The target is a DUF7344 domain-containing protein from Halogeometricum, possibly just one domain of it. The binding site is a largely helical surface where hydrophobic side chains lie among charged ones, bordered by loops.

Target sequence: MSRESEVQWDTILGTLAHEQRRRVYRRVVETDGPTSLDELARYLASGRDADAAELARTRTRLHHVHLPKLADADLVSWDGGDRISQGSFSDHISPDVASPPSTVRAGSLGGADD

Starting 69-residue minibinder: MKKKFLKLQKLLGFTPKNKRIAKRLFDNSSPKVQKMLVRSAAFAYREGLKSPDQIDFLVKFMANIAKQN

Backbone model:
Amino acid sequence: MSRESEVQWDTILGTLAHEQRRRVYRRVVETDGPTSLDELARYLASGRDADAAELARTRTRLHHVHLPKLADADLVSWDGGDRISQGSFSDHISPDVASPPSTVRAGSLGGADD
Amino acid sequence: MKKKFLKLQKLLGFTPKNKRIAKRLFDNSSPKVQKMLVRSAAFAYREGLKSPDQIDFLVKFMANIAKQN
């Protein structure tokens, strides 16, 4: 009873409506154990030839925008430090919900299944 | 409640595939879950979700709600 009414579905929906937050959430849930801010920034930049300045901007947005919103939705556990892990509501939101759309160019490069 | 859900699907631009999925989720759900699906669609519309990837996410999100409840 009390647990079912406490899931903040609108907050989670709004938080994951942003593509980069979906990528971060999926990465955190798919990683066994904690990850780091630098690893997440590199992950977000990995589909592009991001230079050091863009990587730094990505890291800044993660720290000041994306991770706070994900933490406020309890999708990640993060206290502002360098350790990010699954939040208390990650069991309610399958990482497949956050999967990227399949309409990006030729399928997965490097031989992953379609 | 079903009429509102169908209107929101039209306003959000659901593809025929996503309409089929949403209908199945709605018809197989309790009234409580049906209300949650409508609320999520209404929220998505008010927040301006409209890109194909955002709409696909919304449908997956609704399926997740139905599975959890």
């Amino acid at each position: 009873m009390s647990r079912e009414s406490e899931v903040q579905w609108d907050t989670i929906l709004g938080t994951l409506a942003h593509e980069q937050r979906r990528r971060v959430y999926r990465r955190v849930v798919e990683t066994d154990g904690p990850t780091s801010l630098d690893e997440l920034a590199r992950y977000l930049a990995s589909g592009r030839d991001a230079d050091a300045a863009e990587l730094a901007r990505t890291r800044t947005r993660l720290h000041h925008v994306h991770l706070p919103k994900l933490a406020d939705a309890d999708l990640v556990s993060w206290d502002g430090g360098d350790r990010i892990s699954q939040g208390s509501f990650s069991d309610h939101i399958s990482p497949d919900v956050a999967s990227p759309p399949s309409t990006v160019r030729a399928g997965s490069l490097g031989g992953a299944d379609d | 409640m079903k009429k509102k859900f169908l209107k929101l699907q039209k306003l959000l631009g659901f593809t025929p595939k996503n309409k089929r999925i949403a209908k199945r989720l709605f018809d197989n759900s309790s009234p409580k879950v049906q209300k949650m699906l409508v609320r999520s669609a209404a929220f998505a519309y008010r927040e301006g979700l409209k890109s194909p990837d955002q709409i696909d996410f919304l449908v997956k999100f609704m399926a997740n709600i139905a599975k959890q409840n």

The binder's third and fourth helices face target W9, I12, L13, L16, A17 and V97, with target E6, D10, E19 and R22 nearby. Every structure and outcome here is computed, not measured. Each candidate mutates the incumbent, the best binder so far, and is compared with it.

## Candidate 1

M36E, F57W and L58R make predicted affinity far lower, and no reliable complex emerges. Binder M36 lay against target W9, and L58 against target L13. Putting charges on those greasy surfaces while enlarging F57 plausibly disrupts the fit.

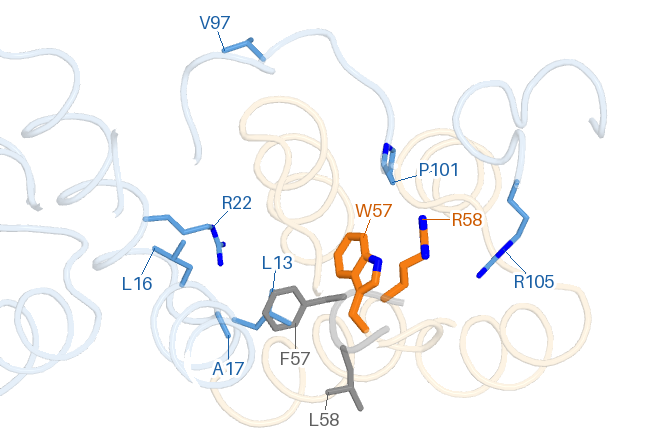
F57W and L58R near target L13, L16 and R22, with old side chains gray, new ones orange and target residues blue. Only one of the repeated predictions is pictured each time, with dashes for its possible hydrogen bonds; the text follows the consensus of the predictions, so the two can differ.

## Candidate 2

With F57W and F61G, the design ranks much worse and finds no convincing pose. Binder F61, on helix 4, covered target W9, I12, L13 and V97. Glycine removes that cover and tends to destabilize helices.

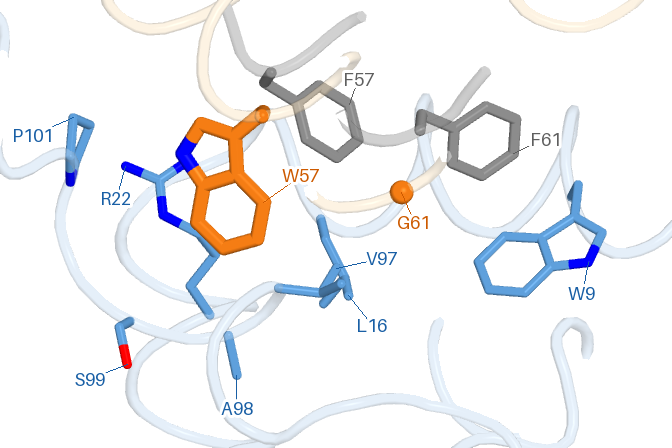
F57W and F61G near target W9, L16 and V97.

## Candidate 3

F61V with N69D is predicted to bind more weakly. Valine still reaches target W9 and L13 but loses I12 and V97, suggesting it is too short. The binder's terminal residue hardly participates either way.

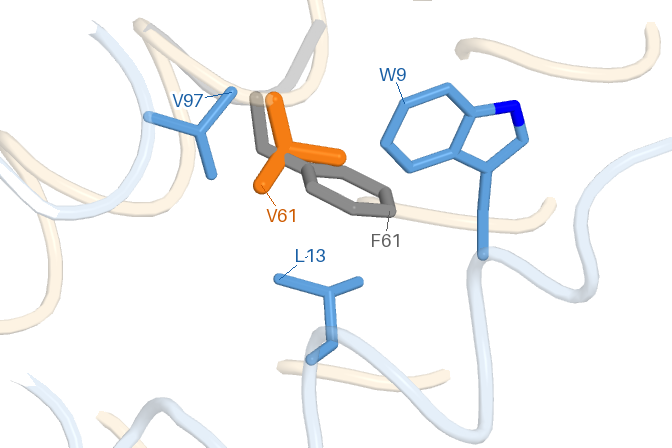
F61V near target W9, L13 and V97, with the old binder superposed on the new pose.

## Candidate 4

Under F43Y, F57W and K60Y, the modelled interface deteriorates sharply. Binder Y43 keeps the old contacts, while W57 trades packing on target V97 for a backbone hydrogen bond. Y60 gives up target V97 and a hydrogen bond to S99 for P101 and V104. The larger rings may fit less snugly.

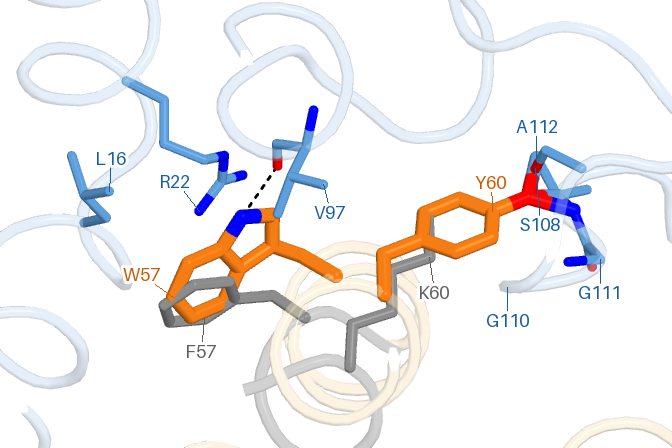
F57W and K60Y with target L16, R22 and V97.

## Candidate 5

R20K, F43L and D53S give higher predicted affinity, and all carry forward. Binder D53, on helix 4, formed a salt bridge with target R22 but sat near the like-charged E19. Serine hydrogen-bonds to R22 without that repulsion, a plausible benefit. On helix 3, binder L43 keeps target D10 but loses L13 and G14, while position 20 stays off the interface. No mutation can be credited alone.

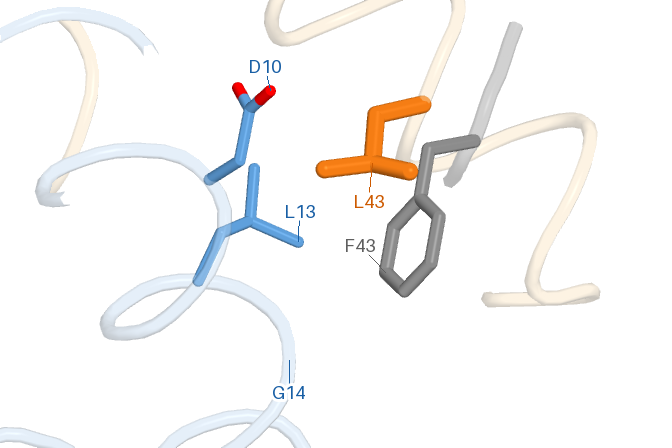
F43L beside target D10, L13 and G14.

## Candidate 6

K32S, Q54N and I65V are predicted to diminish binding greatly. Binder position 32 lets go of target M1, N54 gains a hydrogen bond to target R22, and V65 still meets target W9. These modest shifts leave the drop largely unexplained.

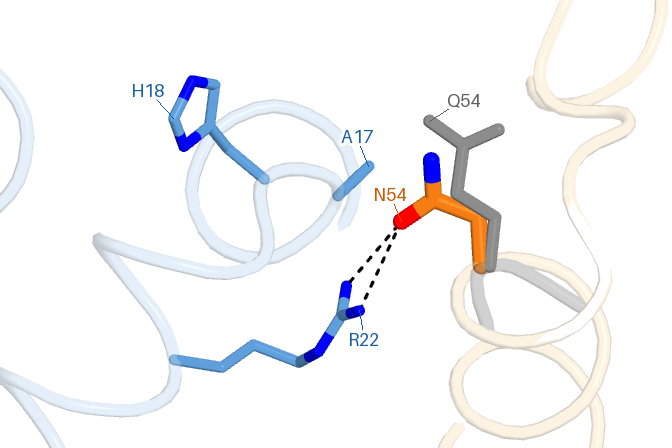
Q54N beside target A17, H18 and R22.

## Candidate 7

The pair I21L and F61M ranks worse. Binder position 21 has no lasting target contact, and M61 retains target W9, I12 and L13, though binder Q68 slips off W9. A flexible chain may fill this space less well than a flat ring.

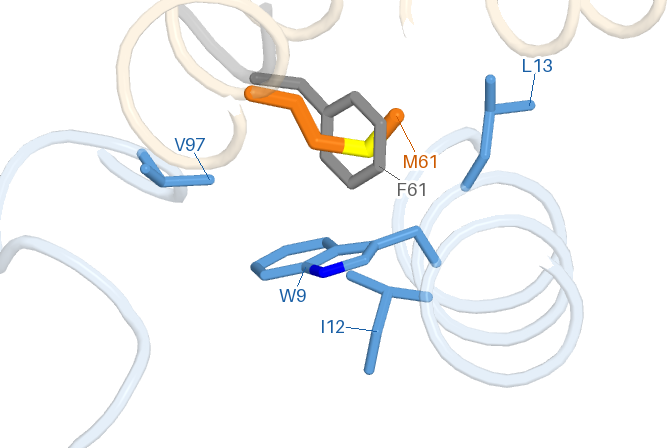
F61M among target W9, I12, L13 and V97.

## Candidate 8

With K17E and I65K, the modelled interface improves, making this the incumbent. Binder K65, on helix 4, still lies against target W9 and adds a salt bridge to target E6. Lysine suits such a boundary, with a hydrocarbon stem for the ring and a charged tip for the acid. Binder E17 makes no persistent contact but could contribute indirectly.

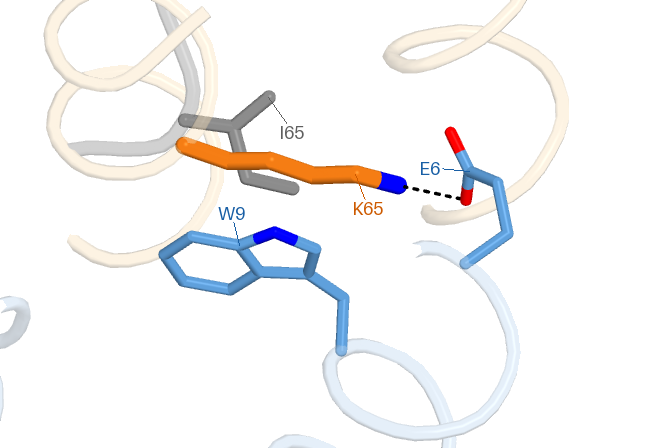
I65K with target E6 and W9.

## Candidate 9

F57M and Q68R send predicted affinity far lower, leaving no dependable pose. Binder F57 spanned target L13, L16, A17, R22 and V97, a broad surface that methionine may cover poorly. Binder Q68 had rested on target W9 and hydrogen-bonded to H92, so either mutation could be responsible.

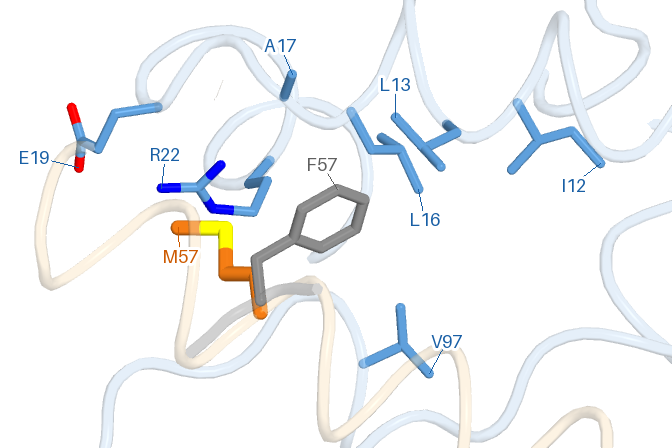
F57M near target L13, L16 and V97, overlaid on the earlier pose.

## Candidate 10

Combining R39I and L49F ranks much worse. Binder R39, on helix 3, formed salt bridges with target E6 and D10, which isoleucine cannot replace. In the binder's loop, F49 adds target L13 to its A17 contact, but F57 loses A17. The extra packing apparently cannot compensate.

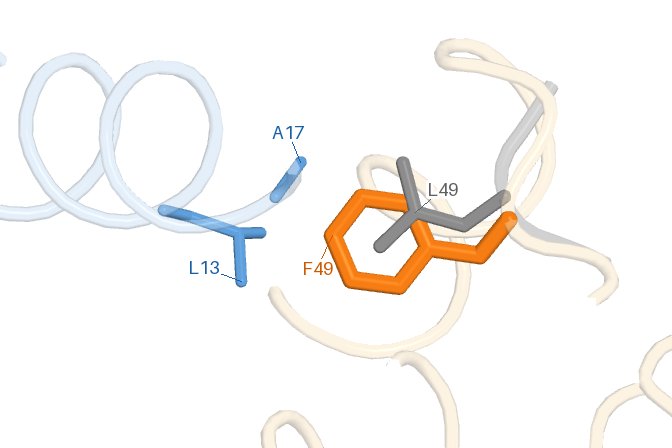
L49F beside target L13 and A17.

## Candidate 11

For L58A, F61W and Q68L, predicted binding is far weaker and the placement uncertain. Binder L58 only grazed target L13. Tryptophan may crowd the space beside target W9, and leucine cannot keep binder Q68's hydrogen bond to target H92.

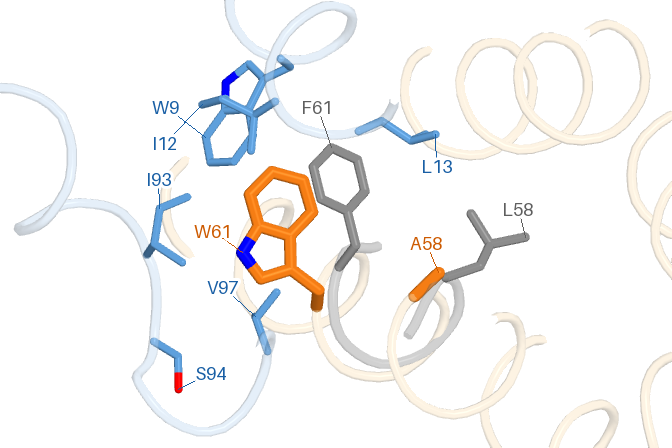
F61W and L58A near target W9, I12 and L13, overlaid on the earlier pose.

## Candidate 12

F57L plus L58Y is predicted to diminish binding severely, with no trustworthy complex. Leucine offers less surface than binder F57 presented to target L13, L16 and V97, and the neighboring tyrosine may be too bulky.

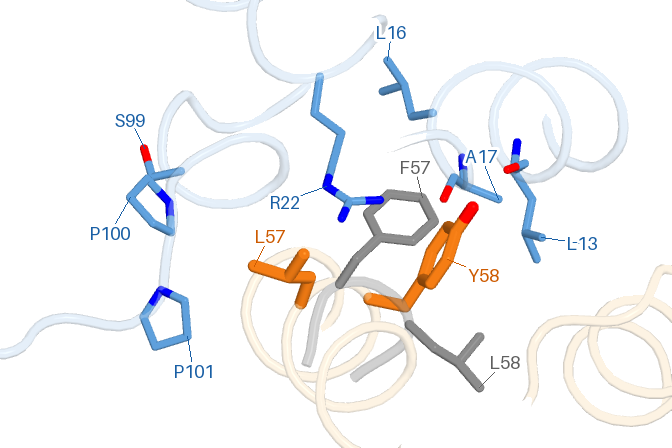
F57L and L58Y near target L13, L16 and R22, overlaid on the earlier pose.

## Candidate 13

S40H and D56G rank far worse, and the binder has no settled position. Binder S40 only brushed target L13, but may leave little room for histidine. Glycine removes the side chain that met target P101 and could loosen helix 4.

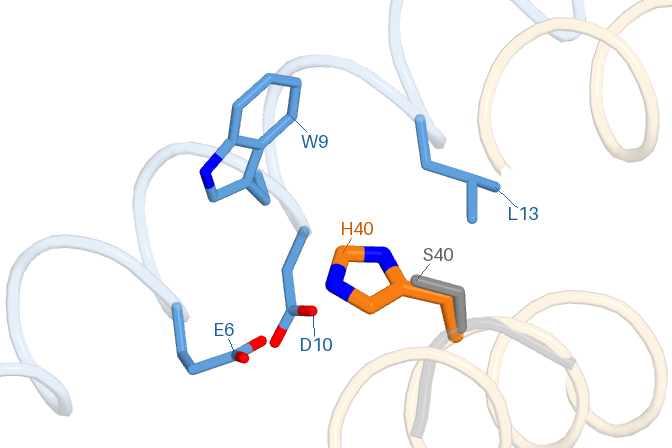
S40H near target W9, D10 and L13, overlaid on the earlier pose.

## Candidate 14

With R39K, F61I and N64L, predicted affinity is much lower and docking is unreliable. Binder N64 hydrogen-bonded to the backbone of target H92 and S94, which leucine's side chain cannot do. Position 61 also loses its ring, and lysine may not reproduce arginine's reach to both target acids.

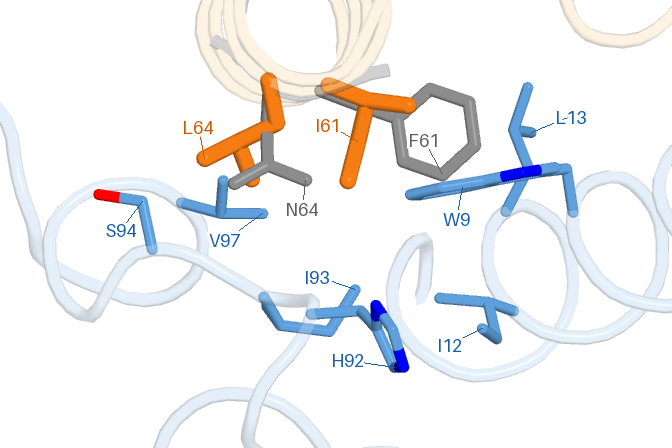
N64L and F61I near target W9, H92 and S94, overlaid on the earlier pose.

## Candidate 15

A44Y, K60H and Q68M make the modelled interface deteriorate badly, leaving the pose in doubt. Binder K60 lay along target D96 and V97 and hydrogen-bonded to the S99 backbone, perhaps beyond histidine's reach. Methionine forfeits the bond to target H92, and tyrosine adds bulk near target L13.

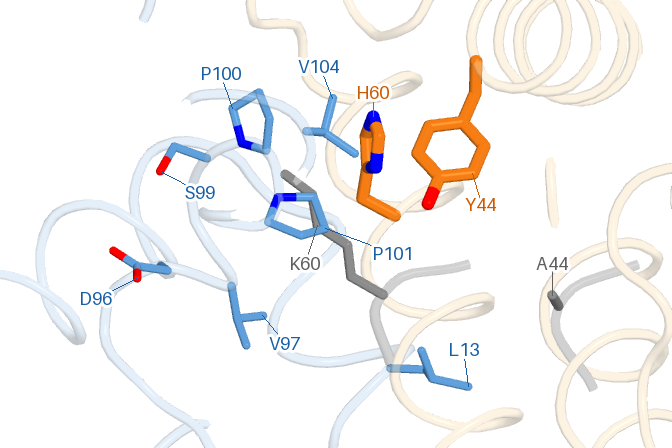
K60H and A44Y near target L13, V97 and S99.

## Candidate 16

Q54N with K65I is predicted to bind far more weakly. Binder N54 exchanges a hydrogen bond to the target A17 backbone for one to R22. Restoring isoleucine keeps target W9 but removes the E6 salt bridge. That supports lysine's value, although Q54N also appeared in candidate 6 and may share the blame.

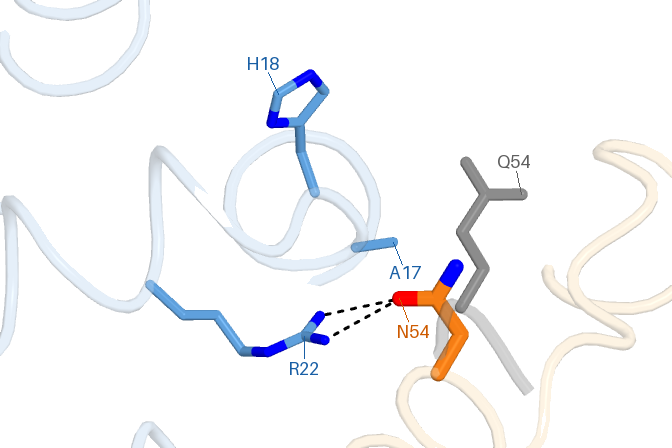
Q54N with target A17, H18 and R22.

## Candidate 17

M36Y, R39W and K65T rank much worse, yielding no credible complex. All the original side chains contacted target E6. The replacements remove the binder's positive charges from this acidic patch and add bulky rings, probably a poor match.

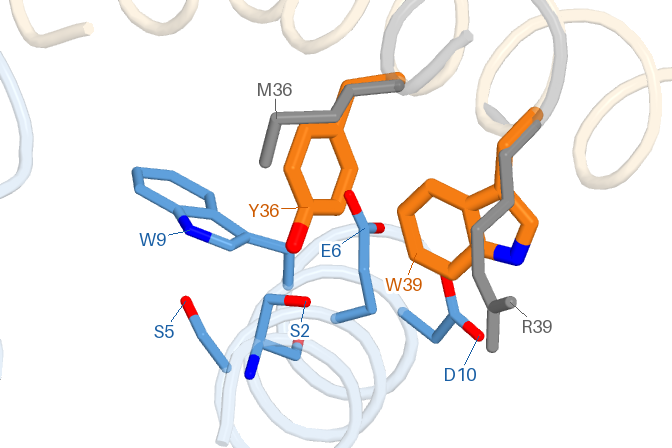
R39W and M36Y near target E6, W9 and D10, overlaid on the earlier pose.

## Candidate 18

After F61M and Q68E, predicted affinity is far lower. Binder M61 touches target W9 and V97 but loses I12 and L13. Binder E68 leaves target W9 and merely skims H92, without the hydrogen bond. Both the hydrophobic center and its polar edge seem to suffer.

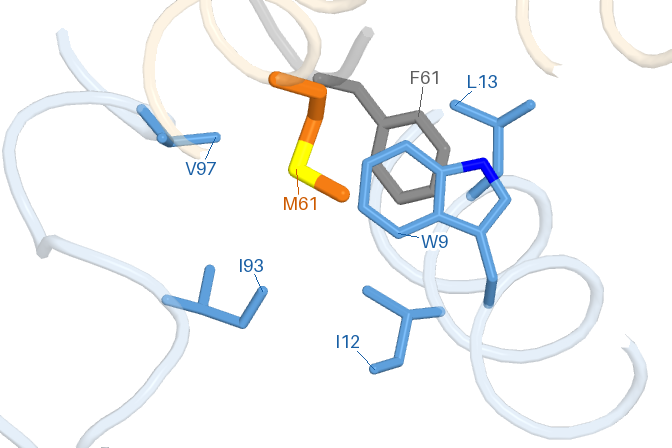
F61M near target W9, I12, L13 and V97.

## What the target wants

The best design is candidate 8, which ranks better than the start and has a confidently predicted interface. It carries K17E, R20K, F43L, D53S and I65K.

Final sequence: MKKKFLKLQKLLGFTPENKKIAKRLFDNSSPKVQKMLVRSAALAYREGLKSPSQIDFLVKFMANKAKQN

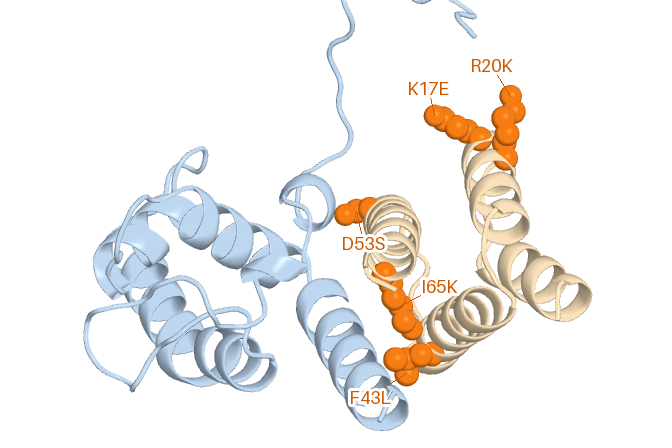
The final complex, with target pale blue, binder pale orange and mutated side chains as orange spheres.

The predictions favor phenylalanine at binder positions 57 and 61, together covering target W9, I12, L13, L16, A17 and V97. Every candidate replacing either ranked worse, though always alongside other mutations.

Around that center, they favor positive binder R39 and K65 facing the target's E6/D10 patch, and neutral S53 bonding to target R22 beside acidic E19. Binder Q54, K60 and N64 supply hydrogen bonds to the target backbone, and Q68 bonds to target H92. Leucines at binder positions 43 and 49 add modest packing.

The predictions argue against resizing the central rings, placing glycine in helix 4, adding bulk at positions that only graze the target, and exchanging salt bridges or hydrogen bonds for hydrophobic side chains.